Antibody Fv design against an HU family DNA-binding protein from Eubacteriales

Target sequence: MTKSDFVYVIAEKTGLTKRDAERATDAVFEAVAEILCGGDRVQFPGFGSFSVRRRAAFTGRHPKTGEPLPIPETMVPVFEPSRQLKEKVND

Starting Fv, with heavy chain (HC) and light chain (LC) each numbered sequentially: VH: EVQLQQSGPELVKPGASVKISCKASGYTFIDRQSNWVKQSHGKSLEWIGDIETEDGYTSYNQKFKARATLTVDKSSSTAYMELRSLTSEDSAVYYCVKRFLDEVTRKVTYVWGTGTTVTVSS VL: DIVMTQSPASLAVSLGQRATISCRASKSDGSSGSIPVHWYQQKPGQPPKLLIYLGSTLISGVPVRFSGSGSGTDFTLNIHPVEEEDVATYYCQHASLDTKTFGSGTKLEIK

Predicted starting complex, target first:
């Protein structure tokens, strides 16, 4: 399902114009991204939550030379589905 | 209950233009969008395009984009489709399909017009 | 753009039997996943009438003998039991924000 297909479904469910449905859809994902960039979490009861997981820095090895290679700390966005969503997908 | 009245049949010569109207009347819902659909000889249906009533935003099927112009008068709930440079392949029934919103229930309703027959003949 | 391939082109069914009409979408960009699909009925001299909304939702006033199923790119309209009033042409439609594409239609007749 493309974004265009998805936004069409949103417009049909809400009665919004196509432009407003697109703006609302974009705003939802933009808001989630901004919350995660701030290191915060957002939860949608019955659906799941979005958060950020820290991956610690470590020293690896260059695959060709074997020399020490520092690997910096990274932040990974994650989605944790609710029990309700997991069960619904398997009905 | 909302009813759609389309303009009457058109008989035109090749190379001419036609402008078809579609007016909503009856019970008042919010007119959100008007779609136009071509049907050739009771066969395949082709979407021509749509226009959003509030801001006039249009989307066109690429096949018609160079020759079609959609407009809407939101004060009268009337949509228009102009089709230019007509050929015999444009002979068809043209339907308007309006998307309405009931403010109370927040339900969307689609209403089809009765169709306008266009005949392109030399 | 999406091409909607509808089959069969015509179908003859005995009264009381099941009619099955298929619609398959092809995507030129290779993307996967479900698409929004609607089903229409058109009787001679009338505009099309919406039967099934978003794959499987029955429109108010449509008999329960009509049902829609399918997901991804493969969709089915079933009519069971077939009645005389069901003689019509049936169309599937993909709808998205900026495009709408109809299938070529299936003419249903009674044997």
């Amino acid at each position: 399902m493309t974004k265009s297909d998805f936004v069409y479904v949103i417009a049909e469910k809400t009665g919004l114009t196509k432009r407003d449905a697109e703006r609302a859809t974009d705003a939802v994902f933009e808001a989630v991204a901004e919350i995660l960039c701030g290191g915060d979490r957002v939860q949608f009861p019955g659906f799941g939550s979005f958060s950020v997981r820290r991956r610690a820095a470590f020293t690896g090895r260059h695959p060709k030379t074997g020399e020490p290679l520092p690997i910096p700390e990274t932040m990974v966005p994650v989605f944790e589905p609710s029990r309700q969503l997991k069960e619904k997908v398997n009905d | 209950e909302v009813q759609l009245q389309q303009s009457g049949p058109e008989l035109v010569k090749p190379g001419a233009s036609v402008k078809i109207s579609c007016k909503a009347s009856g019970y008042t819902f919010i007119d959100r969008q008007s779609n136009w659909v071509k049907q050739s000889h009771g066969k395949s249906l082709e979407w021509i395009g749509d226009i959003e009533t509030e801001d006039g935003y249009t989307s066109y099927n690429q096949k018609f984009k160079a020759r079609a112009t959609l407009t809407v008068d939101k004060s009268s709930s009337t949509a228009y489709m102009e089709l230019r440079s007509l050929t015999s392949e444009d002979s068809a029934v043209y339907y308007c399909v309006k998307r309405f919103l009931d403010e109370v229930t927040r339900k969307v309703t689609y209403v089809w017009g009765t169709g306008t027959t266009v005949t392109v003949s030399s | 753009d999406i091409v909607m391939t509808q089959s069969p082109a015509s179908l003859a069914v005995s009264l009381g039997q099941r009619a099955t009409i298929s619609c398959r979408a092809s995507k030129s960009d290779g993307s996967s996943g479900s698409i929004p699909v609607h089903w229409y009925q058109q009787k001679p001299g009338q505009p099309p009438k919406l039967l099934i909304y978003l794959g499987s939702t029955l429109i108010s006033g449509v008999p329960v003998r009509f049902s829609g199923s399918g997901s991804g790119t493969d969709f089915t309209l079933n009519i069971h039991p077939v009645e005389e009033e069901d003689v019509a042409t049936y169309y599937c439609q993909h709808a998205s924000l900026d495009t709408k594409t109809f299938g070529s239609g299936t003419k249903l007749e009674i044997k």

All structures and effects on binding described here are computational predictions, not measurements.

The first variant is HC Q33W + LC S96M. HC Gln33, in CDR-H1, grazes target Lys18, and LC Ser96, in CDR-L3, lies at the edge of contact with target Ser4, Asp5 and Tyr8. The pair is predicted to impair binding, and the starting design remains the running best. No reliable pose emerges. Both replacements are larger and may crowd the interface, but their effects cannot be separated.

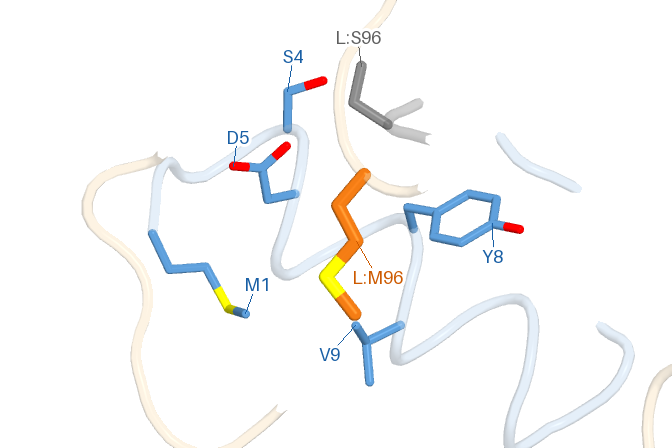
LC S96M overlaid on the earlier pose near target Ser4, Asp5 and Tyr8, with the old side chain gray, the new one orange and target residues blue. These views use one predicted model apiece and draw its polar contacts as dashes; a bond that most other predictions lack is treated as absent in the text.

HC R99N changes a CDR-H3 arginine that forms a salt bridge with target Glu12, hydrogen bonds to the backbone of Ala11 and Leu16, and rests against Gly15. Predicted binding is stronger, and this variant becomes the running best. HC Asn99 makes no consistent target contact, but HC Arg32 takes over the Glu12 salt bridge, the Ala11 backbone bond and the packing on Gly15. The two arginines may have been competing for one site, which a shorter, neutral residue leaves to HC Arg32.

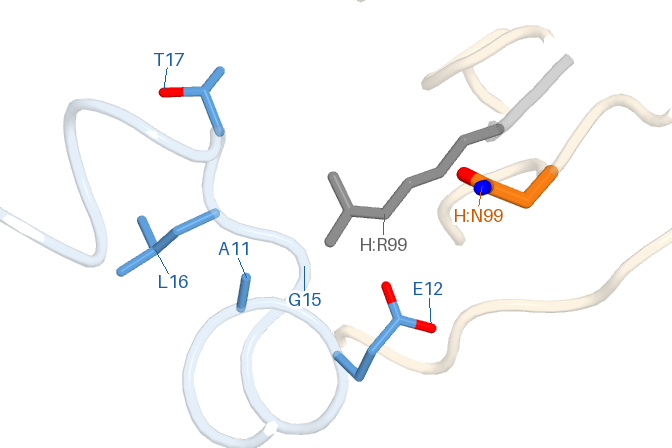
HC R99N with target Ala11, Glu12, Gly15 and Leu16.

HC V108T puts a hydroxyl on a CDR-H3 residue that only brushes target Glu12 and Gly15. The mutation is predicted to be neutral and is not kept. HC Thr108 stays on the fringe of Glu12, while HC Tyr110 gains a hydrogen bond to target Tyr8. Threonine is close to valine in shape, and its hydroxyl finds no target partner here, which may explain the lack of effect.

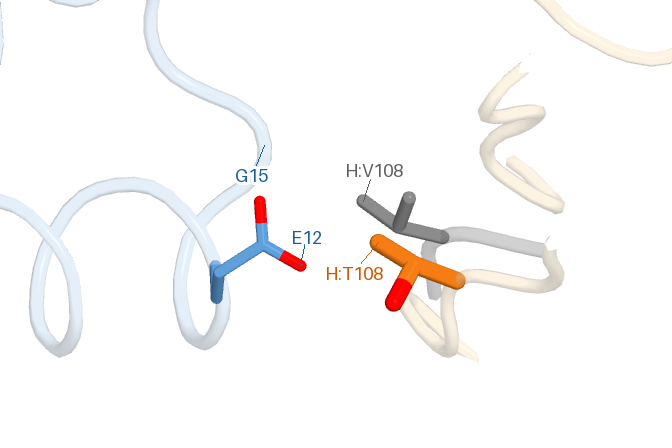
HC V108T with target Glu12 and Gly15.

HC Y110N shortens the CDR-H3 side chain that hydrogen bonds to target Glu12. Predicted binding is much weaker, so the running best stands. The variant has no dependable pose. Asparagine can also donate a hydrogen bond, but it is probably too short to reach the carboxylate from this position.

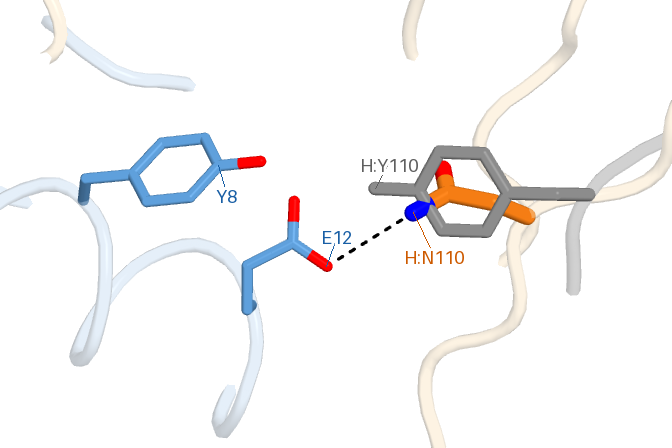
HC Y110N with target Tyr8 and Glu12.

HC R32F replaces the CDR-H1 arginine that now pairs with target Glu12, packs against Gly15 and hydrogen bonds to the backbone of Ala11, Gly15 and Leu16. It is predicted to be strongly deleterious and is dropped. No convincing complex forms. A phenyl ring can supply neither the charge nor the hydrogen bonds, and in this background nothing seems to make up for them.

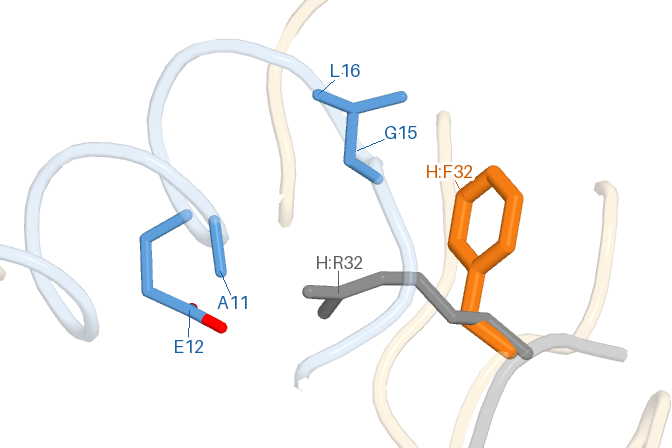
HC R32F overlaid on the earlier pose, with target Ala11, Glu12, Gly15 and Leu16.

LC L97F alters a CDR-L3 leucine whose side chain fits against target Val7, Tyr8 and Lys18 and whose backbone hydrogen bonds to Ser4 and Lys18. The mutation is predicted to impair binding severely, and the leucine stays. With no trustworthy pose, the cause is uncertain. The larger, rigid ring may not fit against the helix, and displacing the loop would also cost its backbone bonds.

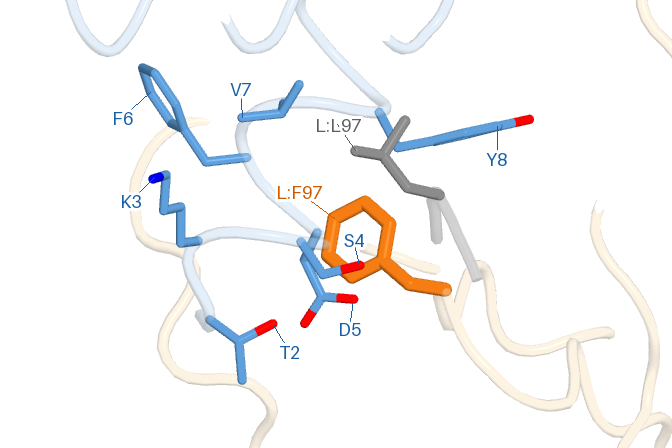
LC L97F overlaid on the earlier pose, with target Ser4, Val7, Tyr8 and neighboring residues.

HC R32F + V108T combines two mutations already tried singly. In the running best, HC Arg32 holds target Glu12 and the backbone around Gly15, while HC Val108 lightly touches Glu12 and Gly15. Predicted binding is weaker, and the pair is not adopted. The Fv docks differently, with HC Phe32 against target Gln43 and HC Thr108 against Gln43 and Pro45. The shift suggests that the original site is poorly held without the arginine at this stage.

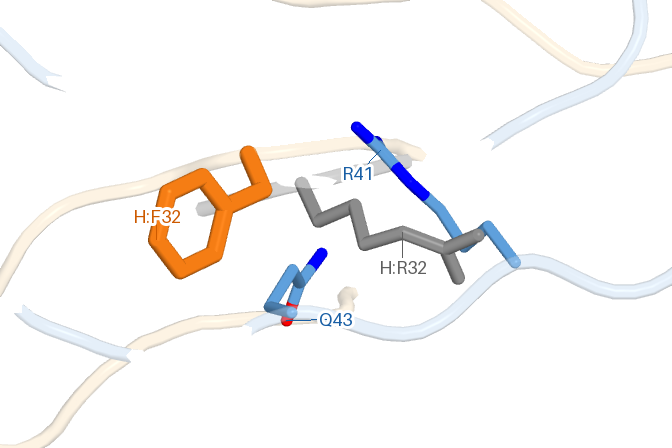
HC R32F with target Arg41 and Gln43, the old binder overlaid on the new pose.

LC P36L changes a CDR-L1 proline that lies against target Met1, Asp5, Tyr8 and Val9. It is predicted to improve binding and joins HC R99N in the running best. LC Leu36 keeps the contacts with Met1, Asp5 and Tyr8, LC Ile35 now covers Val9, and LC Leu54 meets Glu12. LC His94 loses its hydrogen bond to Asp5, but LC Lys100 is no longer close to the like charge of target Lys18. Removing the proline may let the loop settle better on the helix, and reduced repulsion could also help.

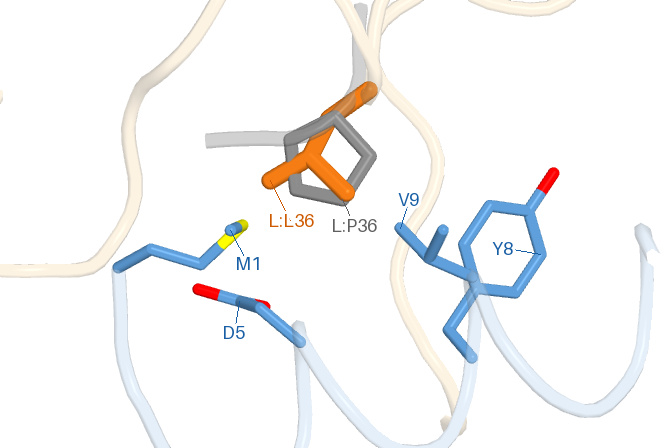
LC P36L with target Met1, Asp5, Tyr8 and Val9.

LC S96F + D98G changes the residues on either side of LC Leu97. LC Ser96 has marginal contact with target Asp5 and Tyr8, as LC Asp98 does with Lys18. The combination is predicted to be highly deleterious and is discarded. It yields no reliable pose. Added bulk, a looser backbone or the loss of a negative charge near Lys18 could each be responsible.

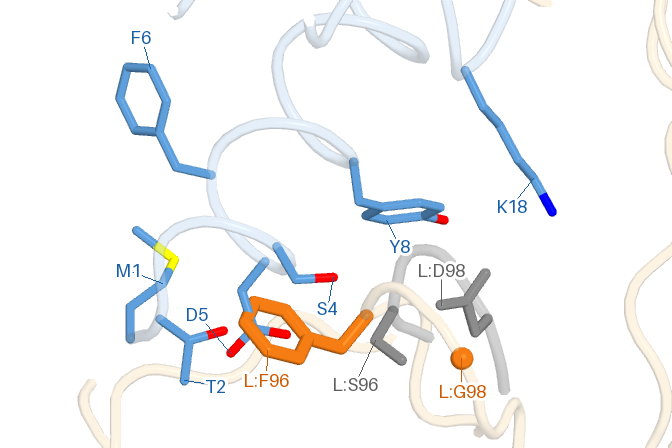
LC S96F + D98G overlaid on the earlier pose, with target residues including Asp5, Tyr8 and Lys18.

HC R32F + V108T is next made in the background containing LC Leu36. As before, HC Arg32 binds target Glu12 and the backbone of Ala11, Gly15 and Leu16, and HC Val108 skims Glu12 and Gly15. Here predicted binding is stronger, and both mutations enter the running best. HC Phe32 lies on Gly15, whose lack of a side chain suits a flat ring, and HC Thr108 hydrogen bonds to the Glu12 backbone. Glu12 also gains a hydrogen bond from HC Asn99, packing from HC Tyr110 and a backbone bond from LC Tyr53. HC Leu101 eases off Gly15, LC Leu54 leaves Glu12, and HC Arg106 loses a bond to the Thr14 backbone.

This variant differs from the earlier attempt only by LC P36L. A better seated light chain may hold the pose while neutral groups replace the arginine around Glu12. Neither HC mutation is tested alone in this background, so the credit belongs to the pair.

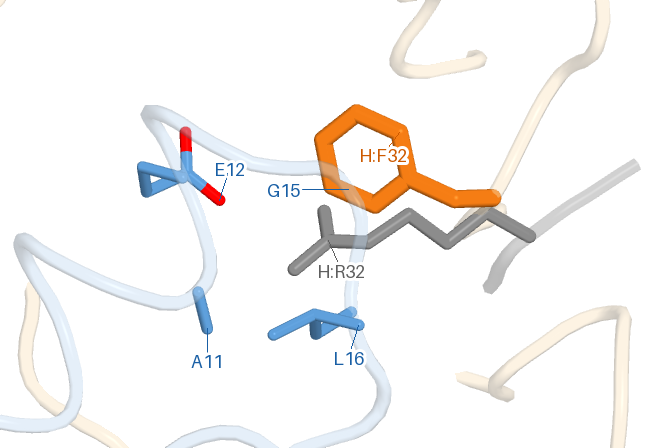
HC R32F with target Ala11, Glu12, Gly15 and Leu16.

HC E52N changes a CDR-H2 glutamate that packs against target Thr17 and Lys18 and hydrogen bonds to the Lys18 backbone. Predicted binding is far weaker, and the glutamate is retained. No credible pose is found. Asparagine is polar but shorter and uncharged, so it may fail to reach the backbone or to complement the nearby lysine.

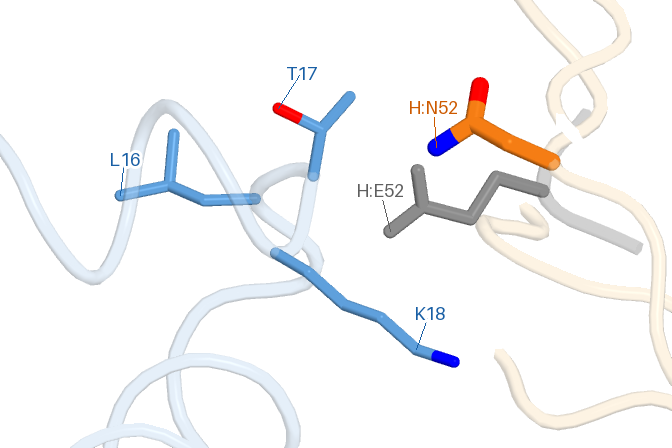
HC E52N overlaid on the earlier pose, with target Leu16, Thr17 and Lys18.

HC Y110K replaces the tyrosine that both hydrogen bonds to and packs against target Glu12. The change is predicted to be neutral, leaving the running best as it is. HC Lys110 forms a salt bridge with Glu12, and LC Leu54 regains contact with that residue. Together with the asparagine result in an earlier background, this suggests that the position needs a donor long enough to reach Glu12, aromatic or not.

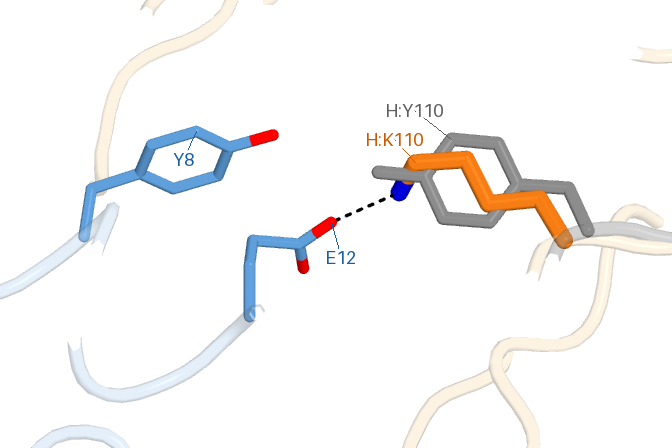
HC Y110K with target Tyr8 and Glu12.

HC L101D introduces a charge at a CDR-H3 position in slight contact with target Lys13, Thr14 and Gly15. It is predicted to impair binding greatly and is rejected. The variant gives no dependable pose, and such light contacts do not explain so large an effect. The leucine may support the loop's shape, or a carboxylate may be unwelcome near the backbone carbonyls at the helix end.

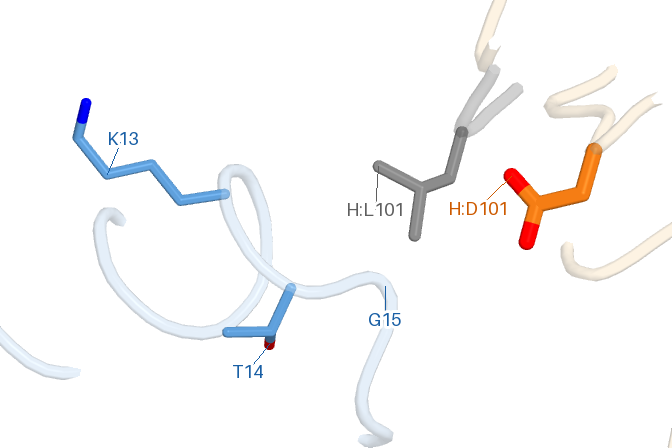
HC L101D overlaid on the earlier pose, with target Lys13, Thr14 and Gly15.

HC N99F revisits the CDR-H3 position where asparagine now hydrogen bonds to target Glu12. The mutation is predicted to be deleterious, so the asparagine stays. HC Phe99 packs against Glu12 and Gly15, and LC Leu54 also meets Glu12, but the hydrogen bond is gone and LC Ile35 loses target Met1. Nonpolar packing seems a poor substitute beside a carboxylate. Since arginine also fares worse than asparagine, a compact polar residue probably fits best.

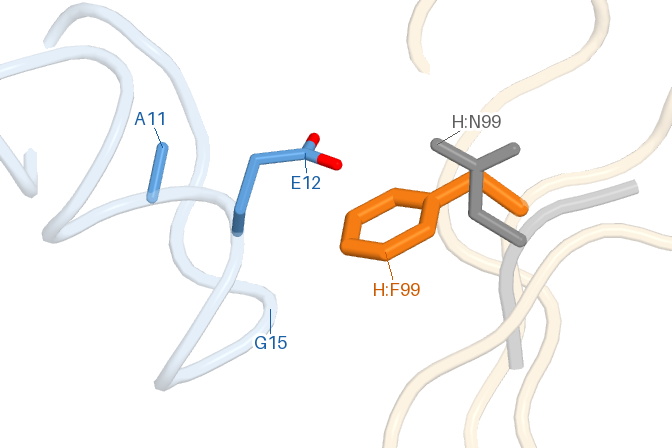
HC N99F with target Ala11, Glu12 and Gly15.

HC Y57D swaps a CDR-H2 tyrosine resting on target Lys18 for an acidic residue. Predicted binding is essentially unchanged, and the mutation is not carried forward. HC Asp57 makes no lasting contact with the target. The ring's packing appears dispensable, although a loose attraction to the lysine could be offsetting its loss.

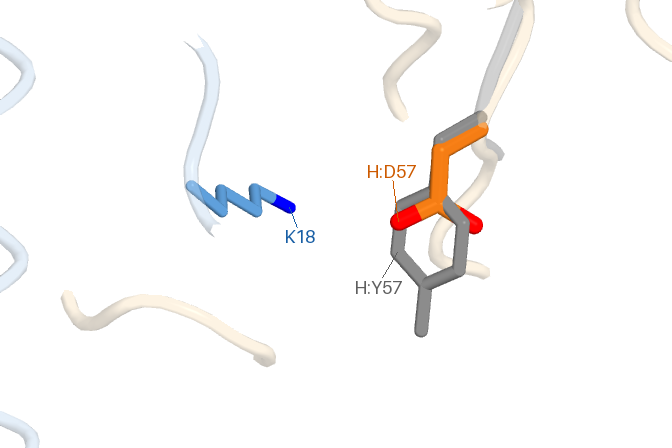
HC Y57D with target Lys18.

HC E52L places a hydrophobic side chain where glutamate contacts target Thr17 and Lys18 and bonds to the Lys18 backbone. It is predicted to be strongly deleterious, and the running best is unchanged. No reliable pose results. Leucine cannot accept the hydrogen bond, and since asparagine fares similarly, glutamate's reach and charge may both matter.

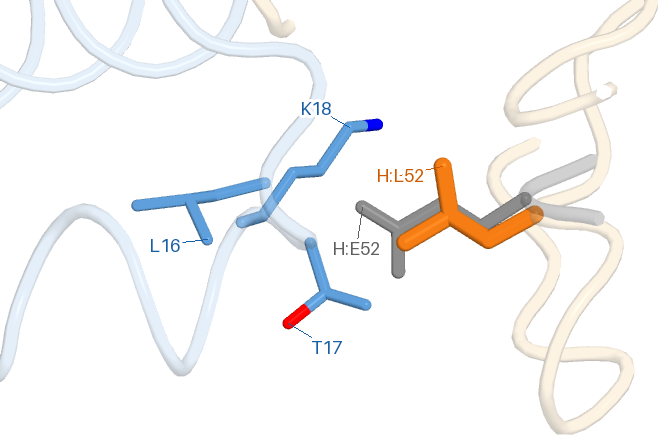
HC E52L overlaid on the earlier pose, with target Leu16, Thr17 and Lys18.

The best design overall carries HC R32F + R99N + V108T and LC P36L. Its predicted binding is much stronger than that of the starting Fv, and its modelled interface is moderately confident.

Final sequence: VH: EVQLQQSGPELVKPGASVKISCKASGYTFIDFQSNWVKQSHGKSLEWIGDIETEDGYTSYNQKFKARATLTVDKSSSTAYMELRSLTSEDSAVYYCVKNFLDEVTRKTTYVWGTGTTVTVSS VL: DIVMTQSPASLAVSLGQRATISCRASKSDGSSGSILVHWYQQKPGQPPKLLIYLGSTLISGVPVRFSGSGSGTDFTLNIHPVEEEDVATYYCQHASLDTKTFGSGTKLEIK

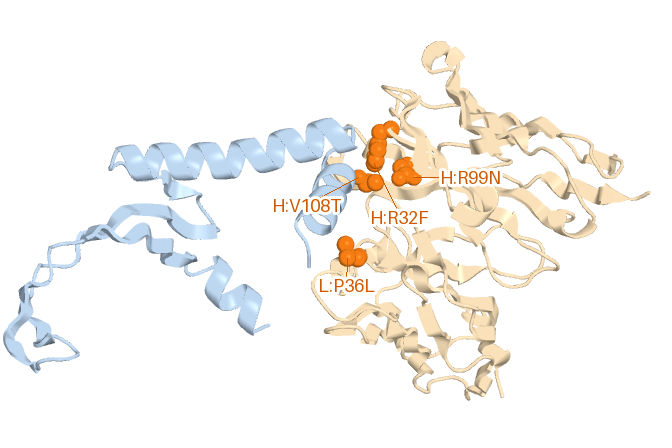
The final complex, with the target pale blue, the binder pale orange and side chains that differ from the start as orange spheres.

The predictions favor a binder that covers the target's N-terminal helix and the turn leading to Lys18. Target Glu12 is best served by hydrogen bond donors: compact HC Asn99, HC Thr108 at its backbone, LC Tyr53, and a long donor such as tyrosine or lysine at HC 110. Target Gly15 accepts the flat ring of HC Phe32, though this is favored only alongside HC Thr108 and LC Leu36. Target Lys18 calls for acidic and polar partners, with HC Asp50 forming a salt bridge, HC Ser59 a hydrogen bond and HC Glu52 a bond to its backbone. The helix face around Val7, Tyr8 and Val9 suits aliphatic side chains at LC 35, 36 and 97, with LC His38 hydrogen bonding to Tyr8.

The predictions argue against a short side chain at HC 110, arginine or phenylalanine at HC 99, asparagine or leucine at HC 52, aspartate at HC 101 and phenylalanine at LC 97. Bulk at LC 96 is also suspect, although it is tested only in combination. HC 57 appears more forgiving, accepting aspartate with little predicted effect.